Target, a serine protease from Alphaproteobacteria: MRWLFVLCAVLWASQTAAQGQFTSIWEPVCTLGHDTAAGCDDIRAREILDASTEPWRAIGRVNFASRSQRSHCTGVLVAEHLVLTAAHCLFNTARQRWIPPGSIRFASGYQRGEAIAVSSVTAYRLDAEQGVGGRFNNRADLDWAVLELDQPIGVQLGFFSIFQTAERVGSVVGYPGLRPHVLSQTGSCAPNPSGDGLFHGICPVMMGDSGAPFLVQTDAGLAVAGILSRIAPTPDGIDALFLSIQEFDLGRR

Starting nanobody, numbered sequentially along its chain: ELQLVESGGGLVQAGGSLTVSCAASGRTDFIDAMGWSRQAPGKERELVAVILFYGKPYYADTVKGRFTISRDNAKNTLYLQMNSLKPEDTAMYYCAALRSGISADAYWGQGTQVTVSG

This is the structural model for those sequences.
Amino acid sequence: MRWLFVLCAVLWASQTAAQGQFTSIWEPVCTLGHDTAAGCDDIRAREILDASTEPWRAIGRVNFASRSQRSHCTGVLVAEHLVLTAAHCLFNTARQRWIPPGSIRFASGYQRGEAIAVSSVTAYRLDAEQGVGGRFNNRADLDWAVLELDQPIGVQLGFFSIFQTAERVGSVVGYPGLRPHVLSQTGSCAPNPSGDGLFHGICPVMMGDSGAPFLVQTDAGLAVAGILSRIAPTPDGIDALFLSIQEFDLGRR
Amino acid sequence: ELQLVESGGGLVQAGGSLTVSCAASGRTDFIDAMGWSRQAPGKERELVAVILFYGKPYYADTVKGRFTISRDNAKNTLYLQMNSLKPEDTAMYYCAALRSGISADAYWGQGTQVTVSG
Repeated sequence: MRWLFVLCAVLWASQTAAQGQFTSIWEPVCTLGHDTAAGCDDIRAREILDASTEPWRAIGRVNFASRSQRSHCTGVLVAEHLVLTAAHCLFNTARQRWIPPGSIRFASGYQRGEAIAVSSVTAYRLDAEQGVGGRFNNRADLDWAVLELDQPIGVQLGFFSIFQTAERVGSVVGYPGLRPHVLSQTGSCAPNPSGDGLFHGICPVMMGDSGAPFLVQTDAGLAVAGILSRIAPTPDGIDALFLSIQEFDLGRR
Repeated sequence: ELQLVESGGGLVQAGGSLTVSCAASGRTDFIDAMGWSRQAPGKERELVAVILFYGKPYYADTVKGRFTISRDNAKNTLYLQMNSLKPEDTAMYYCAALRSGISADAYWGQGTQVTVSG
């Protein structure tokens, strides 16, 4: 009698596992255990960096204290107290509300539960057309934000220059959801311009990389040419949409 | 809530054409991508075509040149025009949408059956 109950339990477990695989293609991009899109292996294969070293320590996690938020974004220091990230990171779509600055933390040089600094955010800057009436404007060219930190940590840690270029060969450095506790770098990506300061292409990025820098090599070193705005799964891999960032958009005009 | 309803499936002869449609209703804001997946009996679900919100389409190699995805944003309707149909195209075709946000959400329709005979 007892061994018959064990056999029934095993059969139920097998059926549940098969149903999970059935629905995976449009579940969150790249879940643990089962890939939901082409390109997830390339995300897992990203080079792990030492986030405590230059220039990587100027990149960090954008974390939220909200009880309804369990995910993160990526941000990059671009001045002594300014962090560039994506605007959609700061908007709670389930509640249709902008996240208060006081609920945001920037963990610079984050890896394996440690950060060089954990900074409070005092304010954030949006495009003039973004956030009008408290609403999120879904135009991709408006998907940038600048976090104002409570301390000028970029004095000690350094920060990235911004570089505008029409031609894009570079890599993304961030905290993808499959590797949320280590900083990692994509292989070379070559997205194409699509107008309005946008460029897109196949690049192994996912949720968690939102706001991460697209870095290009210049004569003066690595520079930020854009930030990751959006992704979508495709039969060819993950299409990444980047927003080109201009130095004057940082509010230094 | 975002809801997706497929229509236009049916029986068609090999070499024929068929258009399937997907009507989106409810919360249709923040949709980054829409697409079609299919599942034949005994096979895994396959992503067939995707159209991004800025209009760029992608296709699986098995359908390139035969299928065309399009979207009418005014009607919130997604189309898949299927030409030169083969028996191996027989499947349940599912509409899907990906909404943007810090925590992306996927939505599915109930599916529409496409059967290619001959």

All structures and binding effects described here are computed predictions, not laboratory measurements.

## Mutant 1

Q: What do proline in place of Gly101, leucine in place of Ile102 and proline in place of Ala104 do in the binder's CDR3? On the target, the glycine grazes His88 and Thr93, the isoleucine meets Ser71 and Cys73, and the alanine touches Met207.

A: Predicted binding is stronger, and this becomes the working design. Pro101 rests against target His88 and Arg230, Leu102 moves to target Phe91, Thr93 and Phe136, and Pro104 keeps target Met207. A stiffer loop and new hydrophobic packing may both help.

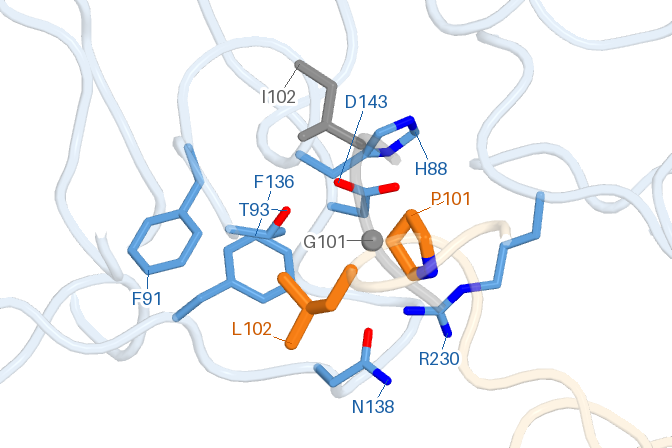
Leucine in place of Ile102 and proline in place of Gly101, old side chains gray and new orange, with target residues including His88, Phe91 and Arg230 in blue. Only one of the repeated predictions is pictured each time, with dashes for its possible hydrogen bonds; only those that persist from model to model count as bonds in the text.

## Mutant 2

Q: What happens with glycine back in place of Pro101, which lies against target His88 and Arg230?

A: Predicted affinity decreases, so proline stays. Glycine loses that packing, the binder shifts, and its Leu102 leaves target Phe91. Proline probably supplies both contact surface and loop shape.

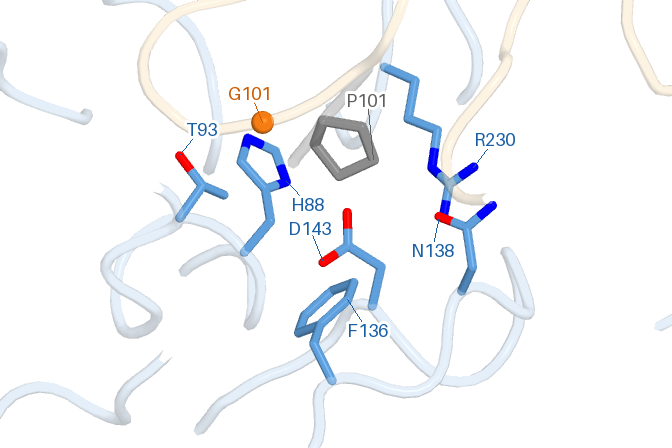
Glycine in place of Pro101, with target His88, Thr93 and Arg230.

## Mutant 3

Q: How about methionine in place of Leu52 in CDR2, with phenylalanine in place of Leu98 and lysine in place of Asp105 in CDR3? Leu52 touches target Asp239, Leu98 meets target Trp26 and Ala232, and Asp105 has no steady partner.

A: Computed binding goes up, and all three changes carry forward. The binder shifts, with Met52 adding target Ala232, Phe98 meeting target Pro233, and Lys105 remaining free. Larger nonpolar side chains may cover this target strand better, though no change is isolated.

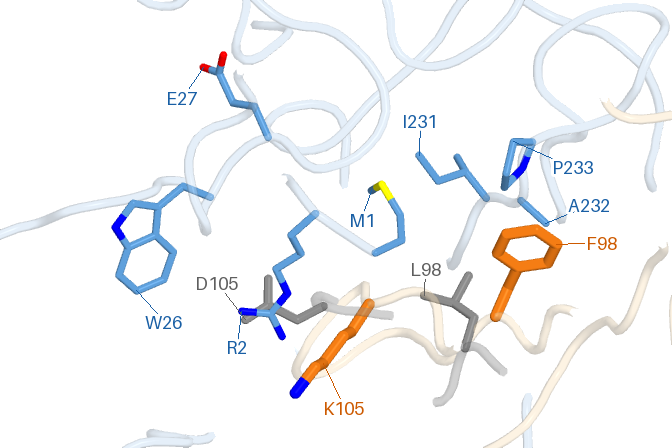
Phenylalanine in place of Leu98 and lysine in place of Asp105, with target Trp26, Ala232 and Pro233.

## Mutant 4

Q: What follows from leucine in place of Tyr54, aspartate in place of Ser100 and phenylalanine in place of Leu102? On the target, the CDR2 tyrosine contacts His200 and Leu241, the serine brushes Asn138, Arg230 and Ile231, and the old leucine meets His88, Phe91 and Phe136, with a backbone hydrogen bond to Thr93.

A: Predicted binding is far weaker, and the working design stands. With no reliable placement of the binder, contacts cannot explain the loss.

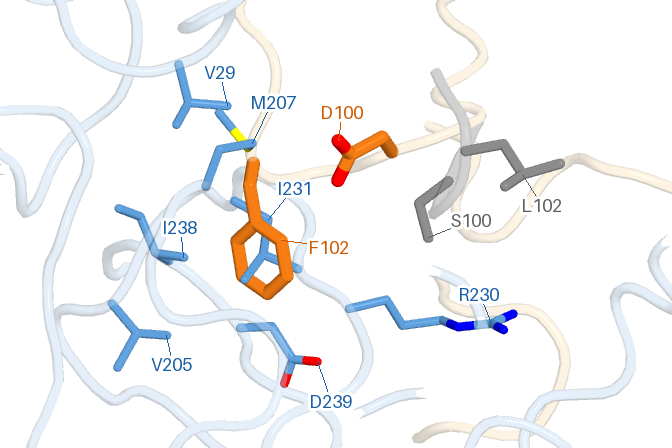
Phenylalanine in place of Leu102 and aspartate in place of Ser100, overlaid on the earlier pose, with target Met207, Arg230 and Ile231.

## Mutant 5

Q: How does tyrosine fare in place of Pro101, the neighbour of target His88 and Arg230?

A: Predicted affinity is about the same, and proline remains. Tyrosine keeps both partners and adds target Phe136. Hydrogen bonds appear elsewhere, but binder Phe30 loses target Asn138. Either ring seems to provide packing that glycine cannot.

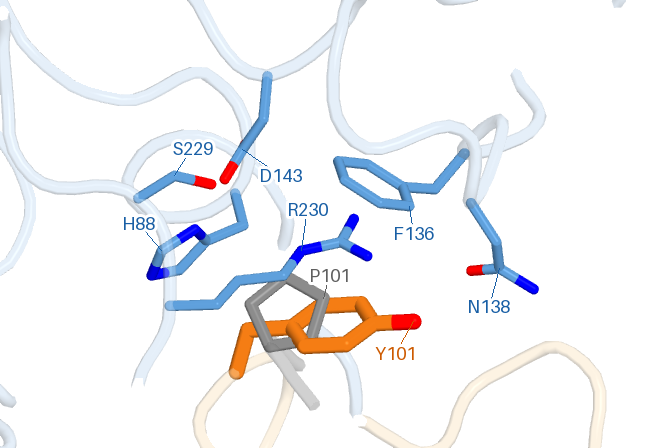
Tyrosine in place of Pro101, with target His88, Phe136 and Arg230.

## Mutant 6

Q: In CDR1, what does leucine do in place of Ala33, which only skims target Ala232?

A: Computed binding goes down sharply, so alanine is kept. No dependable complex emerges; the position may lack room for a larger side chain.

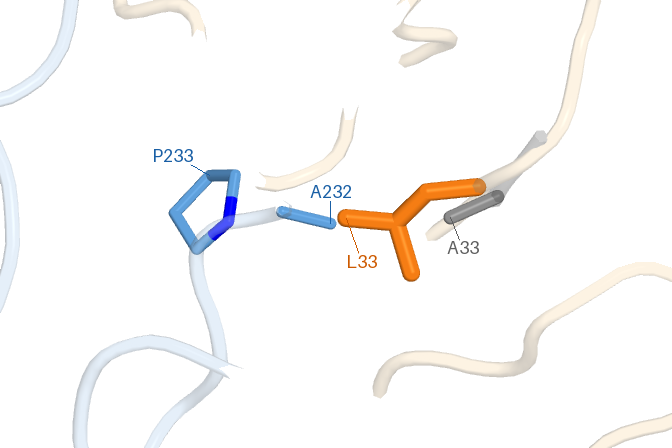
Leucine in place of Ala33, overlaid on the earlier pose, with target Ala232 and Pro233.

## Mutant 7

Q: What about glutamate in place of Tyr58? This CDR2 tyrosine lies across target Ile202, Thr234, Asp236 and Asp239, hydrogen bonding to the last.

A: Predicted affinity decreases greatly, and tyrosine stays. The binder's placement is uncertain, but glutamate probably sacrifices ring packing while bringing negative charge toward two target aspartates.

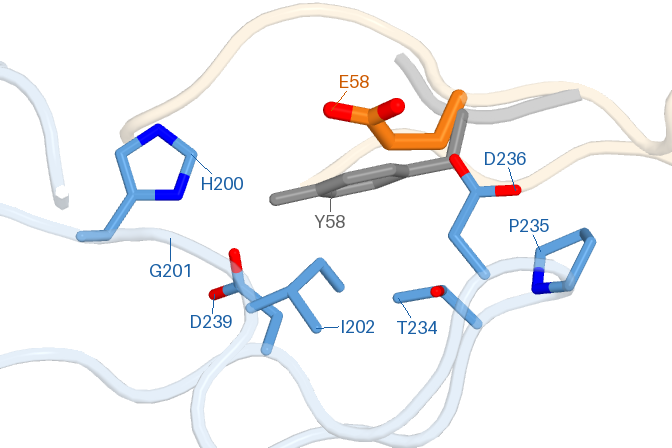
Glutamate in place of Tyr58, overlaid on the earlier pose, with target Ile202, Asp236 and Asp239.

## Mutant 8

Q: What comes of asparagine in place of both Asp32 and Tyr58, plus tyrosine in place of Phe98? Asp32 in CDR1 forms a salt bridge with target Arg230, Tyr58 covers the patch around target Asp239, and Phe98 touches target Pro233.

A: Predicted binding is much weaker, and nothing carries forward. No trustworthy pose results. Losing the salt bridge or the Tyr58 ring could be responsible, but the changes cannot be separated.

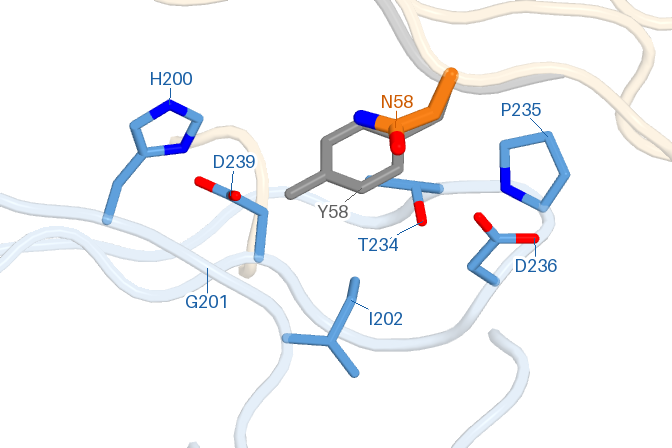
Asparagine in place of Tyr58, overlaid on the earlier pose, with target Ile202, Thr234 and Asp239.

## Mutant 9

Q: How do lysine in place of Met52, valine in place of Tyr58 and glutamine in place of Pro101 fare? On the target, the methionine touches Ala232 and Asp239, the tyrosine spans Ile202, Thr234, Asp236 and Asp239, and the proline meets His88 and Arg230.

A: Computed binding goes down steeply, leaving the working design intact. The complex is too uncertain to read, though disturbing three packing sites together is a plausible cause.

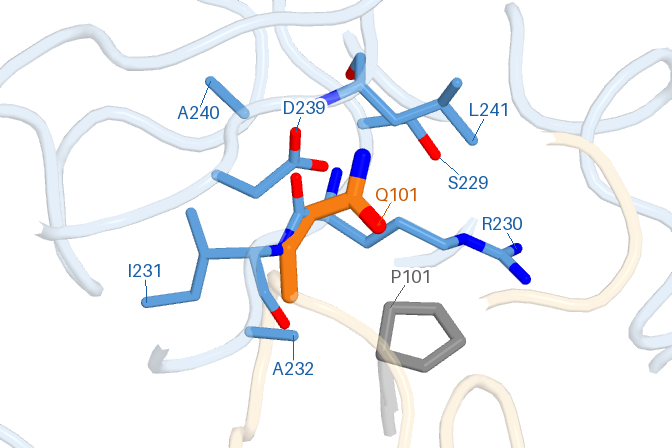
Glutamine in place of Pro101, overlaid on the earlier pose, with target Arg230, Ala232 and Asp239.

## Mutant 10

Q: What results from leucine in place of Tyr54, tyrosine in place of Pro104 and tryptophan in place of Ala106? Tyr54 contacts target His200 and Leu241, Pro104 meets target Met207, and Ala106 in CDR3 has no consistent partner.

A: Predicted affinity decreases, and the changes are dropped. In a shifted pose, Tyr104 hydrogen bonds to target His88 and Ser210, and Trp106 reaches target Pro233, but Leu54 only grazes target Ser194 and Leu241. Lost aromatic packing at binder position 54 may outweigh the gains.

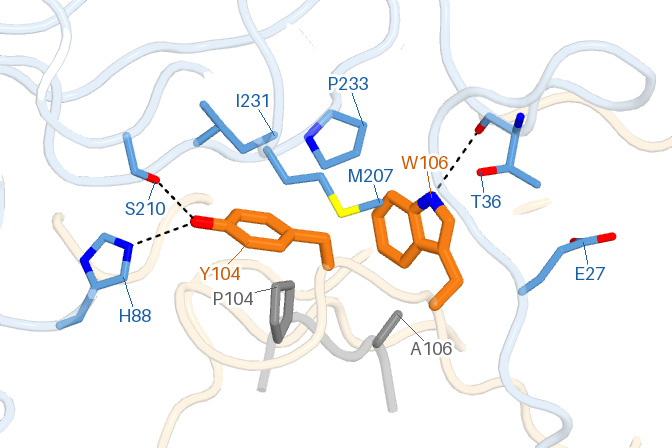
Tyrosine in place of Pro104 and tryptophan in place of Ala106, with target His88, Met207, Ser210 and Pro233.

## Mutant 11

Q: What happens with alanine back in place of Pro104, beside target Met207?

A: Computed binding is essentially unchanged, and proline is retained. Alanine makes the same contact, suggesting that proline's rigidity matters little here.

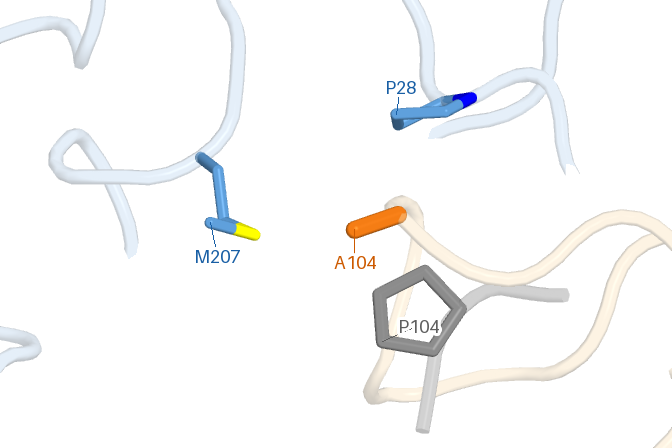
Alanine in place of Pro104, with target Pro28 and Met207.

## Mutant 12

Q: What does tryptophan do in place of Lys105, which has no lasting target contact?

A: Predicted affinity holds roughly level, so lysine stays. The binder shifts, and tryptophan settles against target Trp26, Glu27 and Pro28. Added contact with this loop brings no evident benefit.

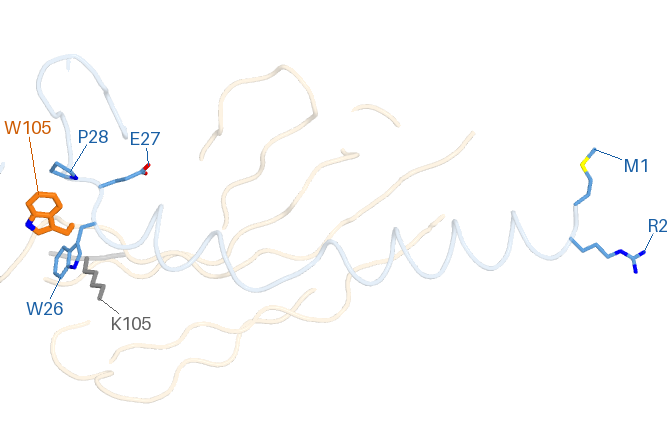
Tryptophan in place of Lys105, with target Trp26, Glu27 and Pro28.

## Mutant 13

Q: How about methionine in place of Phe98, threonine in place of Ser100 and histidine in place of Leu102? On the target, the phenylalanine touches Pro233, the serine skims Asn138, Arg230 and Ile231, and the leucine engages His88, Phe91, Thr93 and Phe136.

A: This mutant's predicted binding is weaker, and it is set aside. Met98 adds target Trp26 and Ala232, Thr100 remains peripheral, and His102 loses target His88 and the backbone hydrogen bond to target Thr93. Polar histidine may suit this aromatic patch less than leucine, though it is not tested alone.

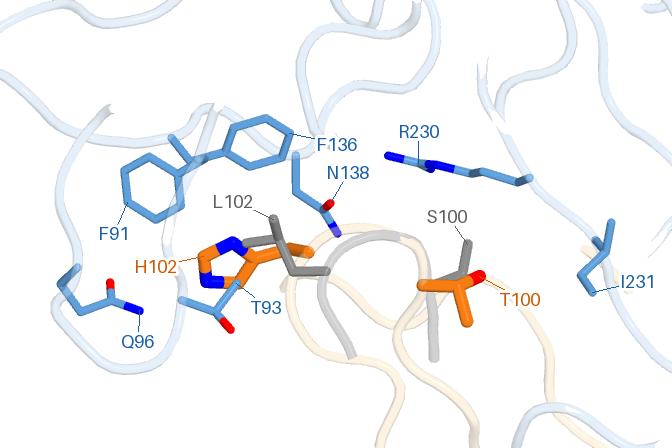
Histidine in place of Leu102 and threonine in place of Ser100, with target Phe91, Thr93 and Phe136.

## Mutant 14

Q: What follows from tyrosine in place of Asp32, tryptophan in place of Leu102 and glutamine in place of Pro104? On the target, the aspartate pairs with Arg230, the leucine sits among His88, Phe91 and Phe136, and the proline touches Met207.

A: Computed binding goes far down, and none of the changes is kept. Without a credible pose, a lost salt bridge and crowding by tryptophan are only possibilities.

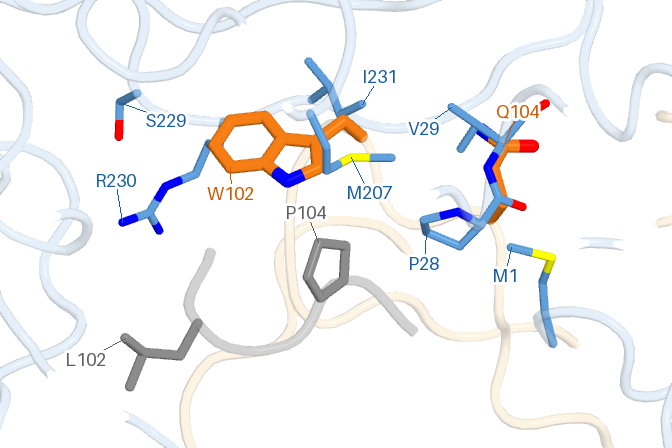
Tryptophan in place of Leu102 and glutamine in place of Pro104, overlaid on the earlier pose, with target Met207, Arg230 and Ile231.

## Mutant 15

Q: What does threonine do in place of Pro57, a CDR2 residue with no steady target contact?

A: Predicted affinity increases, and the working design takes the change. Threonine also lacks a steady partner, while binder Asp32 loses packing against target Arg230 but keeps the salt bridge. Contacts do not explain the gain; removing proline may relax the backbone beside binder Tyr58.

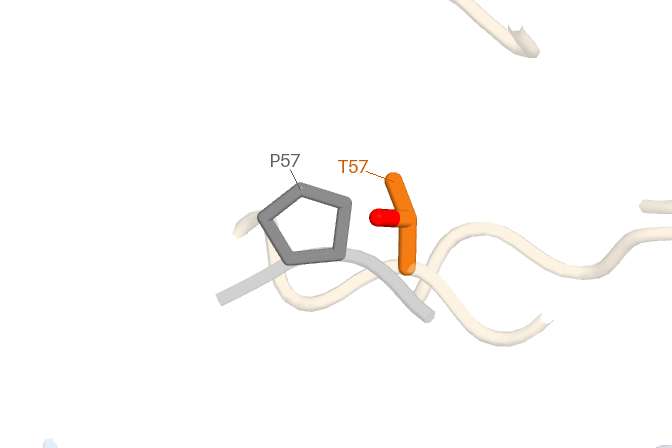
Threonine in place of Pro57, with no target residue near enough to draw.

## What this target wants

Mutant 15 is the best design, combining the changes of mutants 1, 3 and 15, with far stronger predicted binding than the start.

Its sequence: ELQLVESGGGLVQAGGSLTVSCAASGRTDFIDAMGWSRQAPGKERELVAVIMFYGKTYYADTVKGRFTISRDNAKNTLYLQMNSLKPEDTAMYYCAAFRSPLSPKAYWGQGTQVTVSG

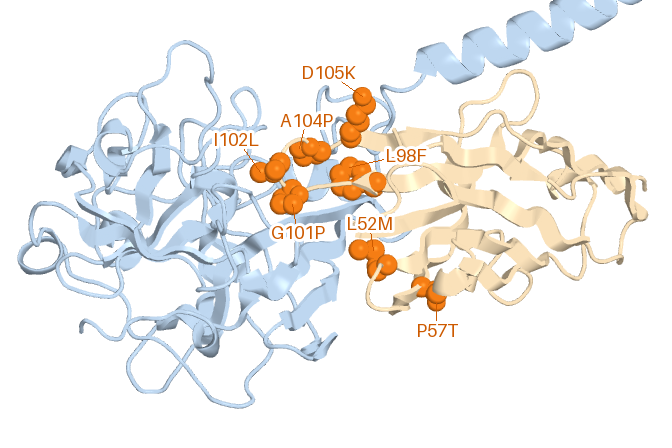
The final complex, target pale blue and binder pale orange, with side chains that differ from the start as orange spheres.

The predictions favor an aromatic CDR2. The clearest case is binder Tyr58, which covers target Ile202 and Thr234 and hydrogen bonds to target Asp239. Binder Tyr54 shares that aspartate in the final complex, though it is only ever changed alongside other positions. In CDR3, they favor a ring at position 101, proline or tyrosine, against target His88 and Arg230.

Less directly, they support binder Leu102 beside target Phe91 and Phe136, nonpolar binder Met52 and Phe98 around target Ala232, and an acidic binder Asp32 opposite target Arg230. Binder position 57 favors threonine over proline, while 104 tolerates alanine and 105 tolerates tryptophan.

The predictions argue against leucine's bulk at binder position 33, glutamate at 58 and glycine at 101. Extra contacts alone are a poor guide to predicted affinity, especially when existing packing is given up.